The starting design is a nanobody of 118 residues, modelled with all three CDR loops against the bacterial endoribonuclease YbeY. Every structure and outcome here is computed, and none is measured in an assay.

Target sequence: MNHLIRVTTEVELAHEDEVRDLITRCAQQVLASEGIDFDAFIDVTIVDGETIRQMNAEYRDKDAVTDVLSFPMYDFYNGEAQEELEYDPEIDKVMLGDMILNYDRAVEQAADFGHSPERECGFLTVHSVLHLLGYDHEREEDDRKLMRGKEEENLTALGLVRA

Starting binder: EVQLVESGGGLVQPGGSLTLSCAASGFTYDPYYMAWYRQAPGKKRELVAGVDDDGDTNYMDSVKGRFTISRDNAKNSVYLQMNSLRAEDTAVYYCAAKFRGDELEQYWGQGTLVTVSS

Backbone model:
């Protein structure tokens, strides 16, 4: 598979190259683990808290800062496409959707939770890609448990485990 | 409506013990992380102890071995057992409930005062 994970930064980051690499590795891990058999495109944008708050208000009707937003392009259910997928002719990949990341918030959460920033950023990437593939922790308890299991499996495979 | 209500604060002598309780209500499902923070006059709020949904705990260095956080999902409650209290532990203690992953509401209680004085 020849996936494209495009990472665009709209903020200044310490260790930007390492963050970009981490997000790319985590997204590709989820796509591989889920058995994706097409060339996928995921568009990742790293923004500040004010920008993600405005997006959350505009697209989710929630006027609050958040850590990540996920915007699926296609209807998936627990890793299975519910409609025909089409290659985008400009990128020659299937556009799965967008991930909007508030990295400063990820660092704050890492400190609060006793995690490394690497583990927290990795979790949010895995979480977001699973949402693009139709996993949802708010639907039903079985779906929530399934998504949580997938999150832990992928973090383990990436070596981003609890300390 | 989500509500967090702290209780158990008070005046205690150095070396004494207190148990703080936080009763939570109004959640659709359990938050990922529940924690106690504290704020002394003129200082920034600081994390004291937290517990995640798997029961893993973390503590600030100055309270390790003296404080124990626990979580009872059946009662929607989180507790902080504080032993060997010191004057430096004097603060308003706040209960917090935090979610992660595109559900980033944080919920805070009103606080309960702990005063450690001889």
């Amino acid at each position: 598979m020849n996936h494209l994970i495009r990472v665009t930064t709209e903020v200044e980051l310490a260790h930007e190259d390492e963050v970009r690499d981490l997000i790319t590795r985590c997204a590709q891990q989820v796509l591989a683990s889920e058995g994706i058999d097409f060339d996928a495109f995921i568009d990742v944008t790293i923004v500040d808290g004010e920008t993600i708050r405005q997006m959350n208000a505009e697209y989710r009707d929630k006027d609050a800062v958040t850590d990540v937003l996920s915007f699926p392009m296609y209807d998936f259910y627990n890793g299975e496409a519910q409609e025909e997928l089409e290659y985008d002719p400009e990128i020659d990949k299937v556009m799965l959707g967008d991930m909007i990341l508030n990295y400063d918030r990820a660092v704050e959460q890492a400190a609060d939770f006793g995690h490394s920033p690497e583990r927290e950023c990795g979790f949010l990437t895995v979480h977001s890609v699973l949402h693009l593939l139709g996993y949802d922790h708010e639907r039903e308890e079985d779906d929530r448990k399934l998504m949580r299991g997938k999150e832990e499996e992928n973090l383990t495979a990436l070596g981003l485990v609890r300390a | 409506e989500v509500q967090l209500v702290e209780s158990g604060g008070g005046l205690v002598q150095p070396g004494g013990s207190l148990t703080l309780s936080c009763a939570a209500s109004g959640f659709t499902y359990d938050p990922y992380y529940m924690a106690w923070y504290r704020q002394a006059p003129g200082k920034k709020r600081e994390l004291v102890a937290g517990v995640d949904d798997d029961g893993d705990t973390n503590y600030m260095d100055s309270v390790k071995g003296r404080f124990t956080i626990s979580r009872d999902n059946a009662k929607n409650s989180v507790y902080l057992q504080m032993n060997s209290l010191r004057a430096e532990d004097t603060a308003v203690y706040y209960c917090a409930a935090k979610f992660r992953g595109d559900e980033l509401e944080q919920y805070w209680g009103q606080g309960t005062l702990v005063t450690v004085s001889s």

Numbering is sequential along each chain and follows no antibody scheme. In CDR1, Tyr32 and Tyr33 rest against target Phe113. In CDR2, aspartates pair with target Arg148 and Arg162. In CDR3, Arg100 lies against target Phe113 and Phe123 and pairs with target Glu120, while Asp102 and Glu103 reach target His131 and His137.

## Trial 1: Gln106Glu

Introduced into this binder, Gln106Glu is a large improvement for predicted binding. The CDR3 glutamine only grazes target Arg105, whereas glutamate forms a salt bridge with it. Adding a complementary charge at nearly the same size probably explains the gain, even though binder Asp102 loses its bridge to target Arg60. Glu106 is carried forward.

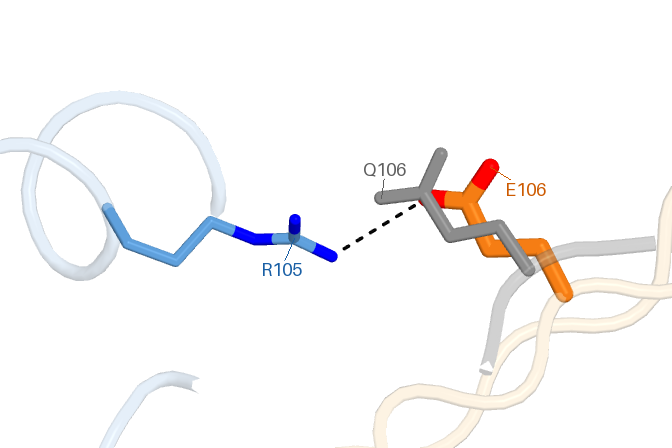
Gln106Glu beside target Arg105, with the old side chain gray, the new one orange and the target blue. Throughout, dashed lines are the polar contacts of just the one model drawn; the text follows the consensus of the predictions, so the two can differ.

## Trial 2: Tyr29Phe

Tyr29Phe, placed in the best design so far, shifts predicted binding unfavorably. The CDR1 tyrosine leans on target Arg144, but phenylalanine finds no stable partner, and binder Tyr32 loses target Phe113 and His115. The hydroxyl may help seat the loop, and Tyr29 stays.

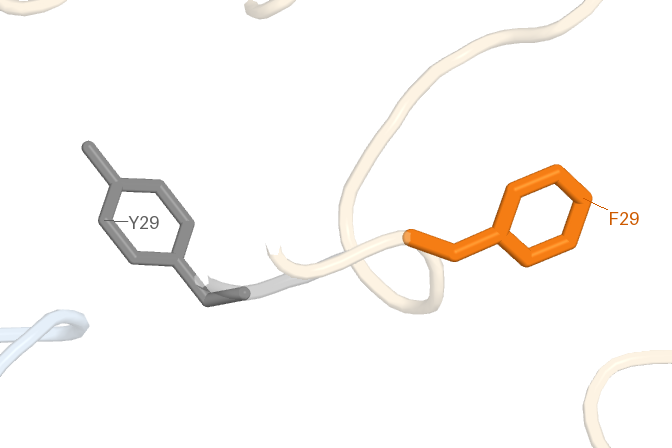
Tyr29Phe, with the old binder overlaid on the new pose and no target residue near enough to draw.

## Trial 3: Asp102Trp

The computed outcome of Asp102Trp is a loss in target engagement. In CDR3, tryptophan keeps a hydrogen bond to target His131 and trades contact with target Val68 for Arg60, Leu69 and His137. Binder Asp54 loses its salt bridge to target Arg148, so fitting the bulky ring may carry a cost elsewhere. The mutation is dropped.

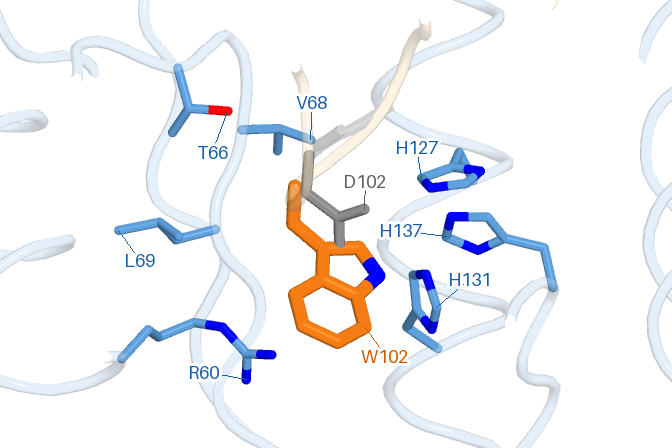
Asp102Trp among target Arg60, Val68, Leu69, His131 and His137.

## Trial 4: Tyr32Trp and Asn58Tyr

Following Tyr32Trp and Asn58Tyr, the modelled complex shows greatly impaired binding. Beforehand, binder Tyr32 touches target Phe113 and hydrogen-bonds to target His115, while Asn58 in CDR2 bonds to the backbone of target Asp112. The variant cannot be placed reliably, so crowding by either larger side chain is only a guess. Neither is kept.

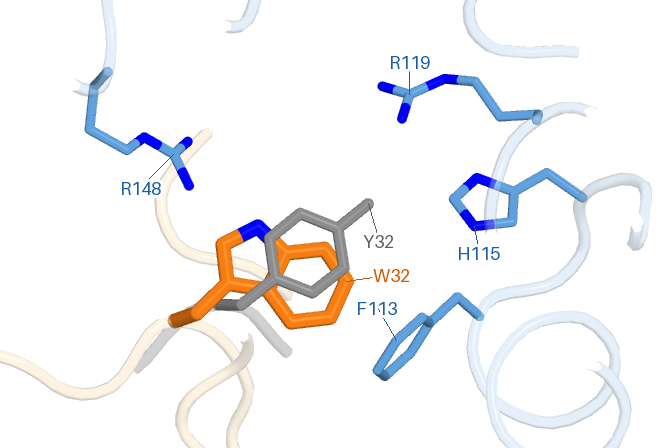
Tyr32Trp with target Phe113, His115, Arg119 and Arg148.

## Trial 5: Tyr33Thr

The bottom line on Tyr33Thr is far poorer predicted binding. The CDR1 tyrosine covers target Asp112 and Phe113 and hydrogen-bonds to the backbone of the former. With threonine, no dependable pose emerges. A short, branched side chain probably cannot replace the ring's surface, and the mutation is discarded.

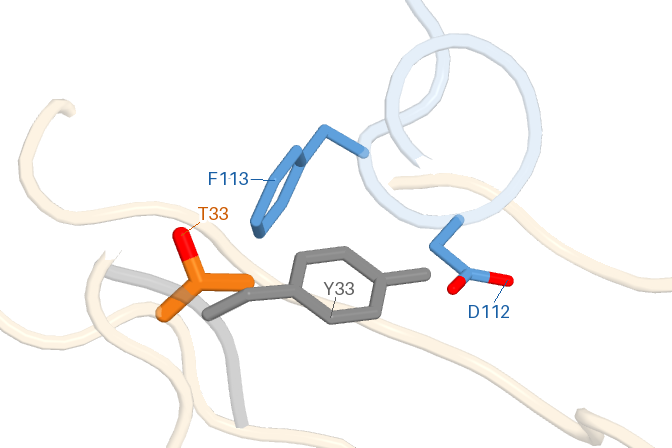
Tyr33Thr with target Asp112 and Phe113.

## Trial 6: Tyr33Phe and Asp56Tyr

For Tyr33Phe with Asp56Tyr, binding is expected to rise. Phe33 gives up the hydrogen bond but still covers target Asp112 and Phe113, suggesting that the ring matters more than the hydroxyl. In CDR2, Tyr56 rests on target Arg162 without the aspartate's salt bridges to target Arg119 and Arg162. Binder Tyr37 and Asn58 gain hydrogen bonds to target Asp112 and the Ala111 backbone, respectively. Both mutations are carried forward, though neither can be credited alone.

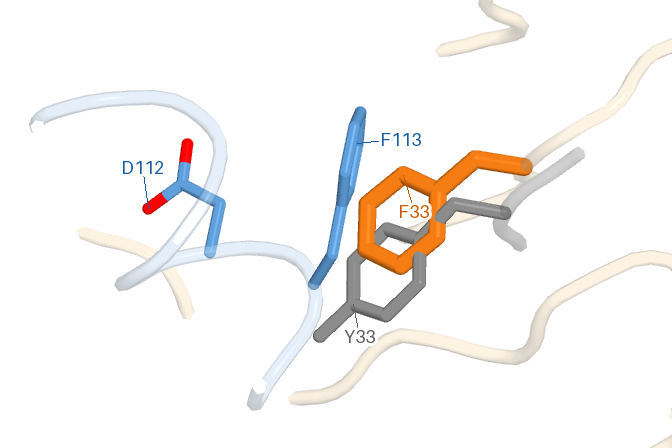
Tyr33Phe with target Asp112 and Phe113.

## Trial 7: Phe33Met

Phe33Met is a setback for predicted binding. Methionine reaches target Phe113 but no longer Asp112, and the hydrogen bonds just gained by binder Tyr37 and Asn58 disappear. A flexible chain seems to support this patch less well than a flat ring. Phe33 stays.

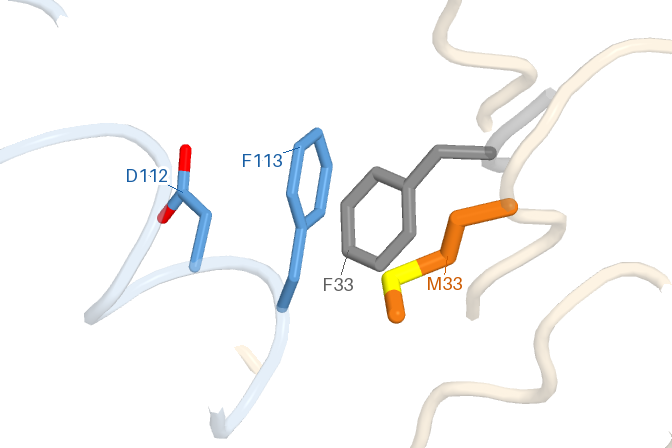
Phe33Met with target Asp112 and Phe113.

## Trial 8: Asp102Tyr

Placed in the best design so far, Asp102Tyr shifts computed binding favorably. The aspartate's salt bridge to target Arg60 gives way to a ring lying against target His131, Asp136 and Glu138, with a hydrogen bond to Asp136. Since tryptophan fares worse than aspartate in trial 3, the benefit likely comes from tyrosine's shape and hydroxyl more than from bulk. Tyr102 is adopted.

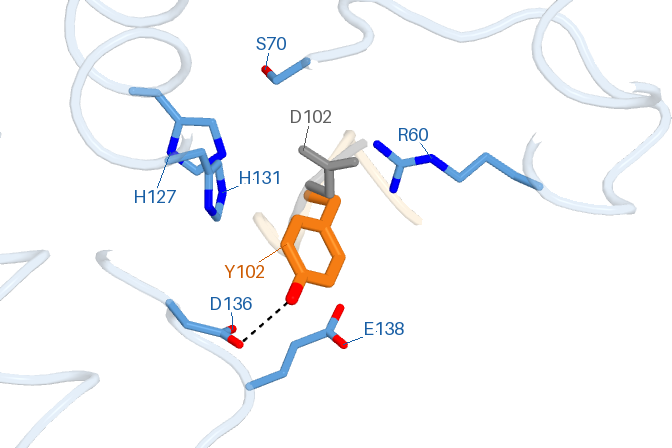
Asp102Tyr among target Arg60, His131, Asp136 and Glu138.

## Trial 9: Lys98Phe and Glu103Gly

The predicted outcome of Lys98Phe with Glu103Gly is improved engagement. Both CDR3 mutations remove salt bridges: Lys98 pairs with target Asp112, and Glu103 with target Arg60 and Lys62. Phe98 instead meets target Phe113, while Gly103 makes only glancing contact. Binder Tyr102 gains contact with target His137, and binder Leu104 with target Asp67. Aromatic packing, a more pliable loop or both could be responsible, and the pair is carried forward.

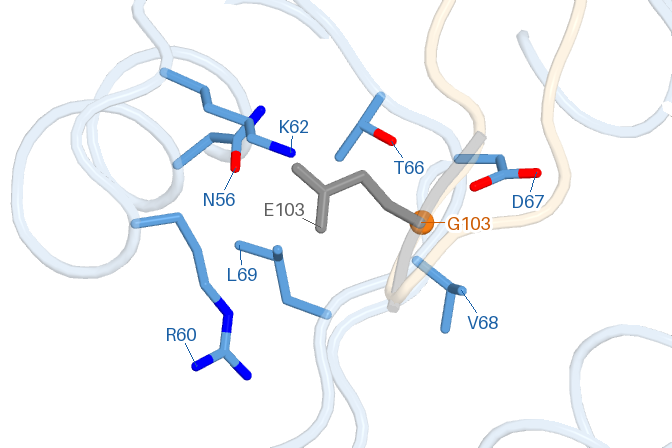
Glu103Gly near target Arg60, Lys62, Thr66, Asp67 and Val68.

## Trial 10: Phe98Glu and Gly101Asn

After Phe98Glu and Gly101Asn, the complex shows much weaker predicted binding. Glu98 merely brushes target Arg105 and Phe113, so the ring packing is gone. Asn101 hydrogen-bonds to target Glu138 but lacks glycine's backbone bond to target His137. Binder Tyr102 loses its packing against target Asp136, His137 and Glu138, perhaps displaced by its larger neighbor. Either mutation could be at fault, and both are dropped.

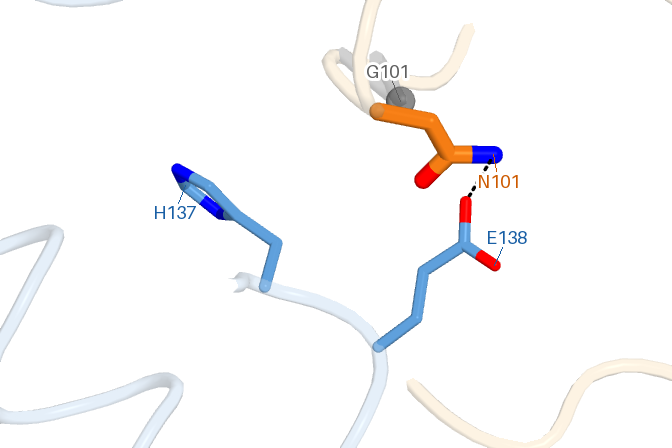
Gly101Asn beside target His137 and Glu138.

## Trial 11: Phe98Arg and Tyr102Asp

The net result of Phe98Arg with Tyr102Asp is poorer modelled binding. Arg98 forms salt bridges with target Glu108 and Asp112, but sits near the like charge of target Arg105. Asp102 touches target His131 and bonds backbone to backbone with target Val68, abandoning target Asp136 through Glu138. The new polar contacts apparently do not repay the loss of two rings, so neither mutation is kept.

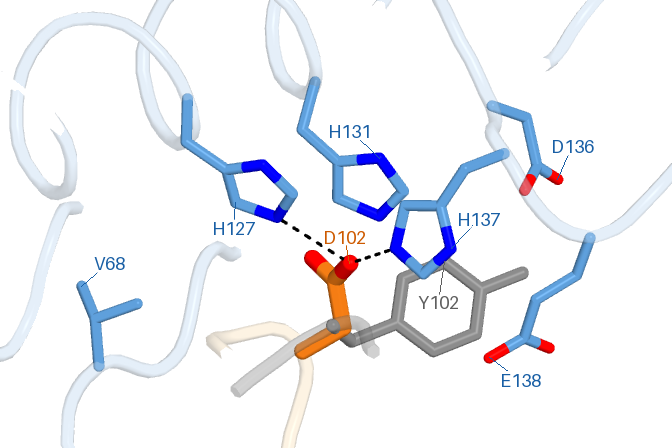
Tyr102Asp among target Val68, His131, Asp136, His137 and Glu138.

## Trial 12: Tyr29Ile and Glu106Met

With Tyr29Ile and Glu106Met, binding is expected to fall sharply. In the best design so far, Tyr29 lies against target His137 and Arg144 and hydrogen-bonds to target Glu138, while binder Glu106 pairs with target Arg105. Neither nonpolar replacement holds a lasting contact, and binder Tyr32 and Phe33 lose contacts too. Trials 1 and 2 suggest that both positions contribute. The pair is discarded.

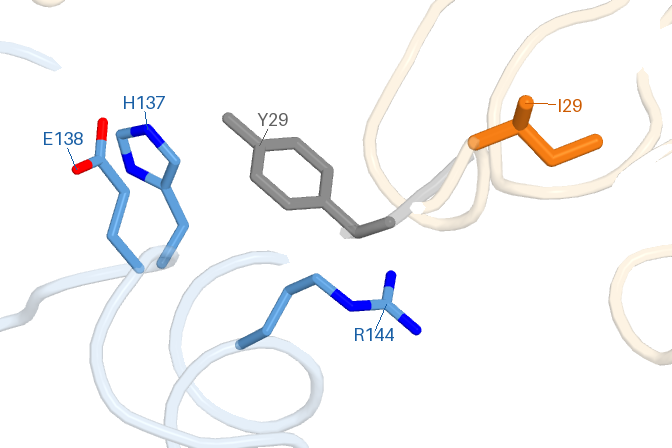
Tyr29Ile with target His137, Glu138 and Arg144.

## Trial 13: Tyr29Asp and Phe33Leu

Introduced together, Tyr29Asp and Phe33Leu set predicted binding back. Asp29 gains a salt bridge to target Arg144 but leaves target His137 and Glu138. Leu33, like methionine, keeps target Phe113 and loses Asp112. Either missing ring could explain the decline, and both rings stay.

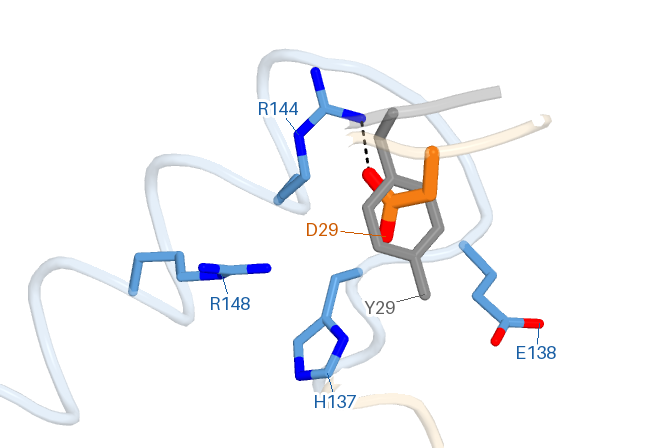
Tyr29Asp with target His137, Glu138, Arg144 and Arg148.

## Trial 14: Asn58Phe

Asn58Phe moves computed binding in an unfavorable direction. Asparagine hydrogen-bonds to the backbone of target Ala111 and Asp112, whereas phenylalanine rests against target Phe113 and Gly114. This stretch of backbone appears to prefer a small polar partner, which also fits the result with tyrosine in trial 4. Asn58 stays.

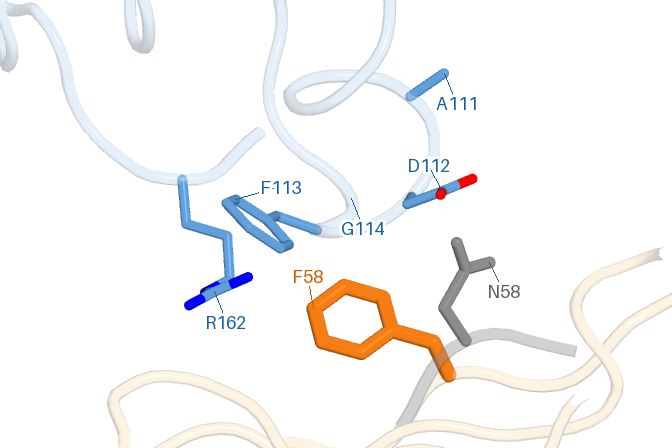
Asn58Phe beside target Ala111, Asp112, Phe113 and Gly114.

## Trial 15: Leu104Phe

The outcome of Leu104Phe is a loss in predicted engagement. Both versions of this CDR3 residue make backbone hydrogen bonds to target Thr66 and Asp67 and touch target Gln109, but the ring contacts target Arg105 in place of Phe113. Leucine may fit the nonpolar patch better, and it is retained.

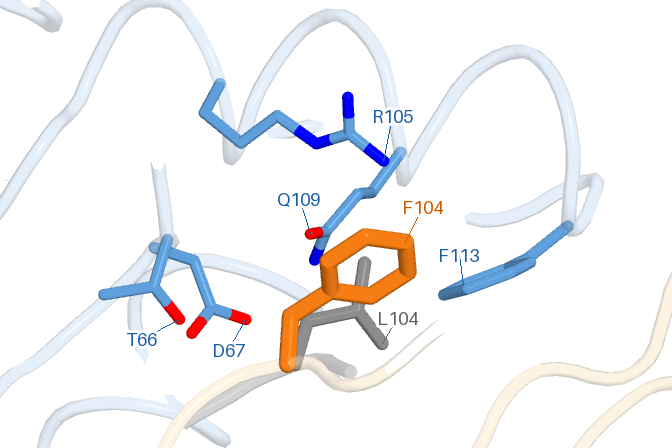
Leu104Phe among target Thr66, Asp67, Arg105, Gln109 and Phe113.

## Trial 16: Arg100Tyr and Tyr102Trp

Following Arg100Tyr and Tyr102Trp, the modelled complex shows impaired binding. Tyr100 hydrogen-bonds to target Asp67, Gln109 and Glu120, but lacks arginine's salt bridge to Glu120 and its contact with target Phe113. Trp102 leaves target Asp136 through Glu138 for target Arg60, Ser70 and Pro72. The new contacts seem worth less than those they replace, although the two effects cannot be separated. Neither mutation is kept.

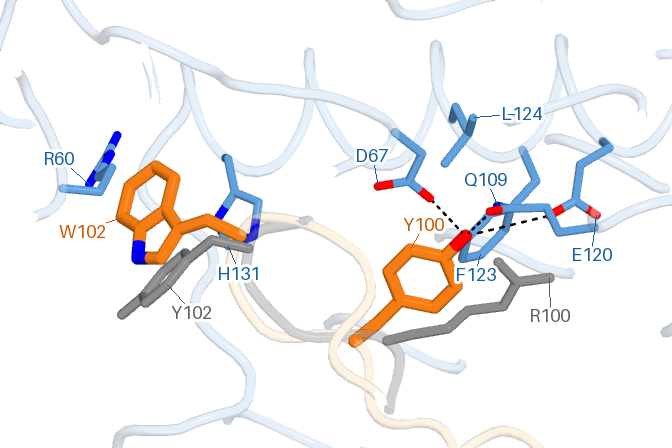
Arg100Tyr and Tyr102Trp among target Arg60, Asp67, Gln109, Glu120, Phe123 and His131.

## What the predictions favor

The best design overall comes from trial 9, with far better predicted binding than the start. It carries Tyr33Phe, Asp56Tyr, Lys98Phe, Asp102Tyr, Glu103Gly and Gln106Glu.

Final binder: EVQLVESGGGLVQPGGSLTLSCAASGFTYDPYFMAWYRQAPGKKRELVAGVDDDGYTNYMDSVKGRFTISRDNAKNSVYLQMNSLRAEDTAVYYCAAFFRGYGLEEYWGQGTLVTVSS

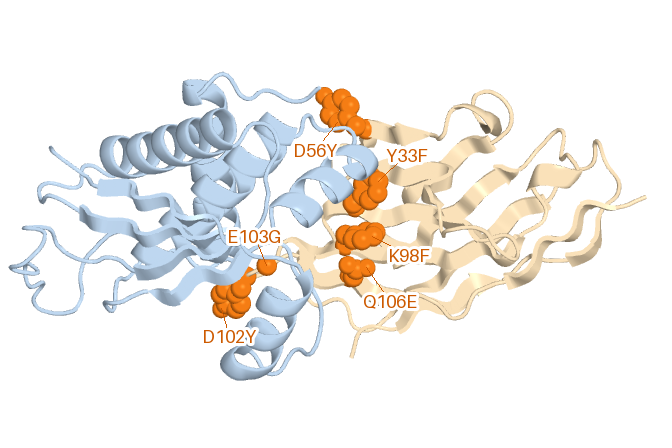
The final complex, with the target pale blue, the binder pale orange and side chains that differ from the start as orange spheres.

The predictions favor surrounding target Phe113 with aromatic rings at binder positions 32, 33 and 98, supported by Leu104 and Arg100. Around target Asp136 through Glu138, they favor binder tyrosines at 29 and 102, which both pack and hydrogen-bond. A small polar side chain at binder position 58 suits the backbone of target Ala111 and Asp112.

Charge is favored where it has a well-placed partner, most clearly binder Glu106 opposite target Arg105. Binder Arg100 also pairs with target Glu120, and the CDR2 aspartates with target Arg148 and Arg162. The evidence for binder Tyr32, Tyr56, Phe98, Arg100 and the glycines at 101 and 103 is less direct, because they change only in paired mutations.

In the binder, the predictions argue against losing the ring at 33, replacing Tyr29, placing aromatics at 58 or 104, and using tryptophan at 102. On this target, an added salt bridge or a larger side chain does not reliably make up for a ring or hydrogen bond that already fits.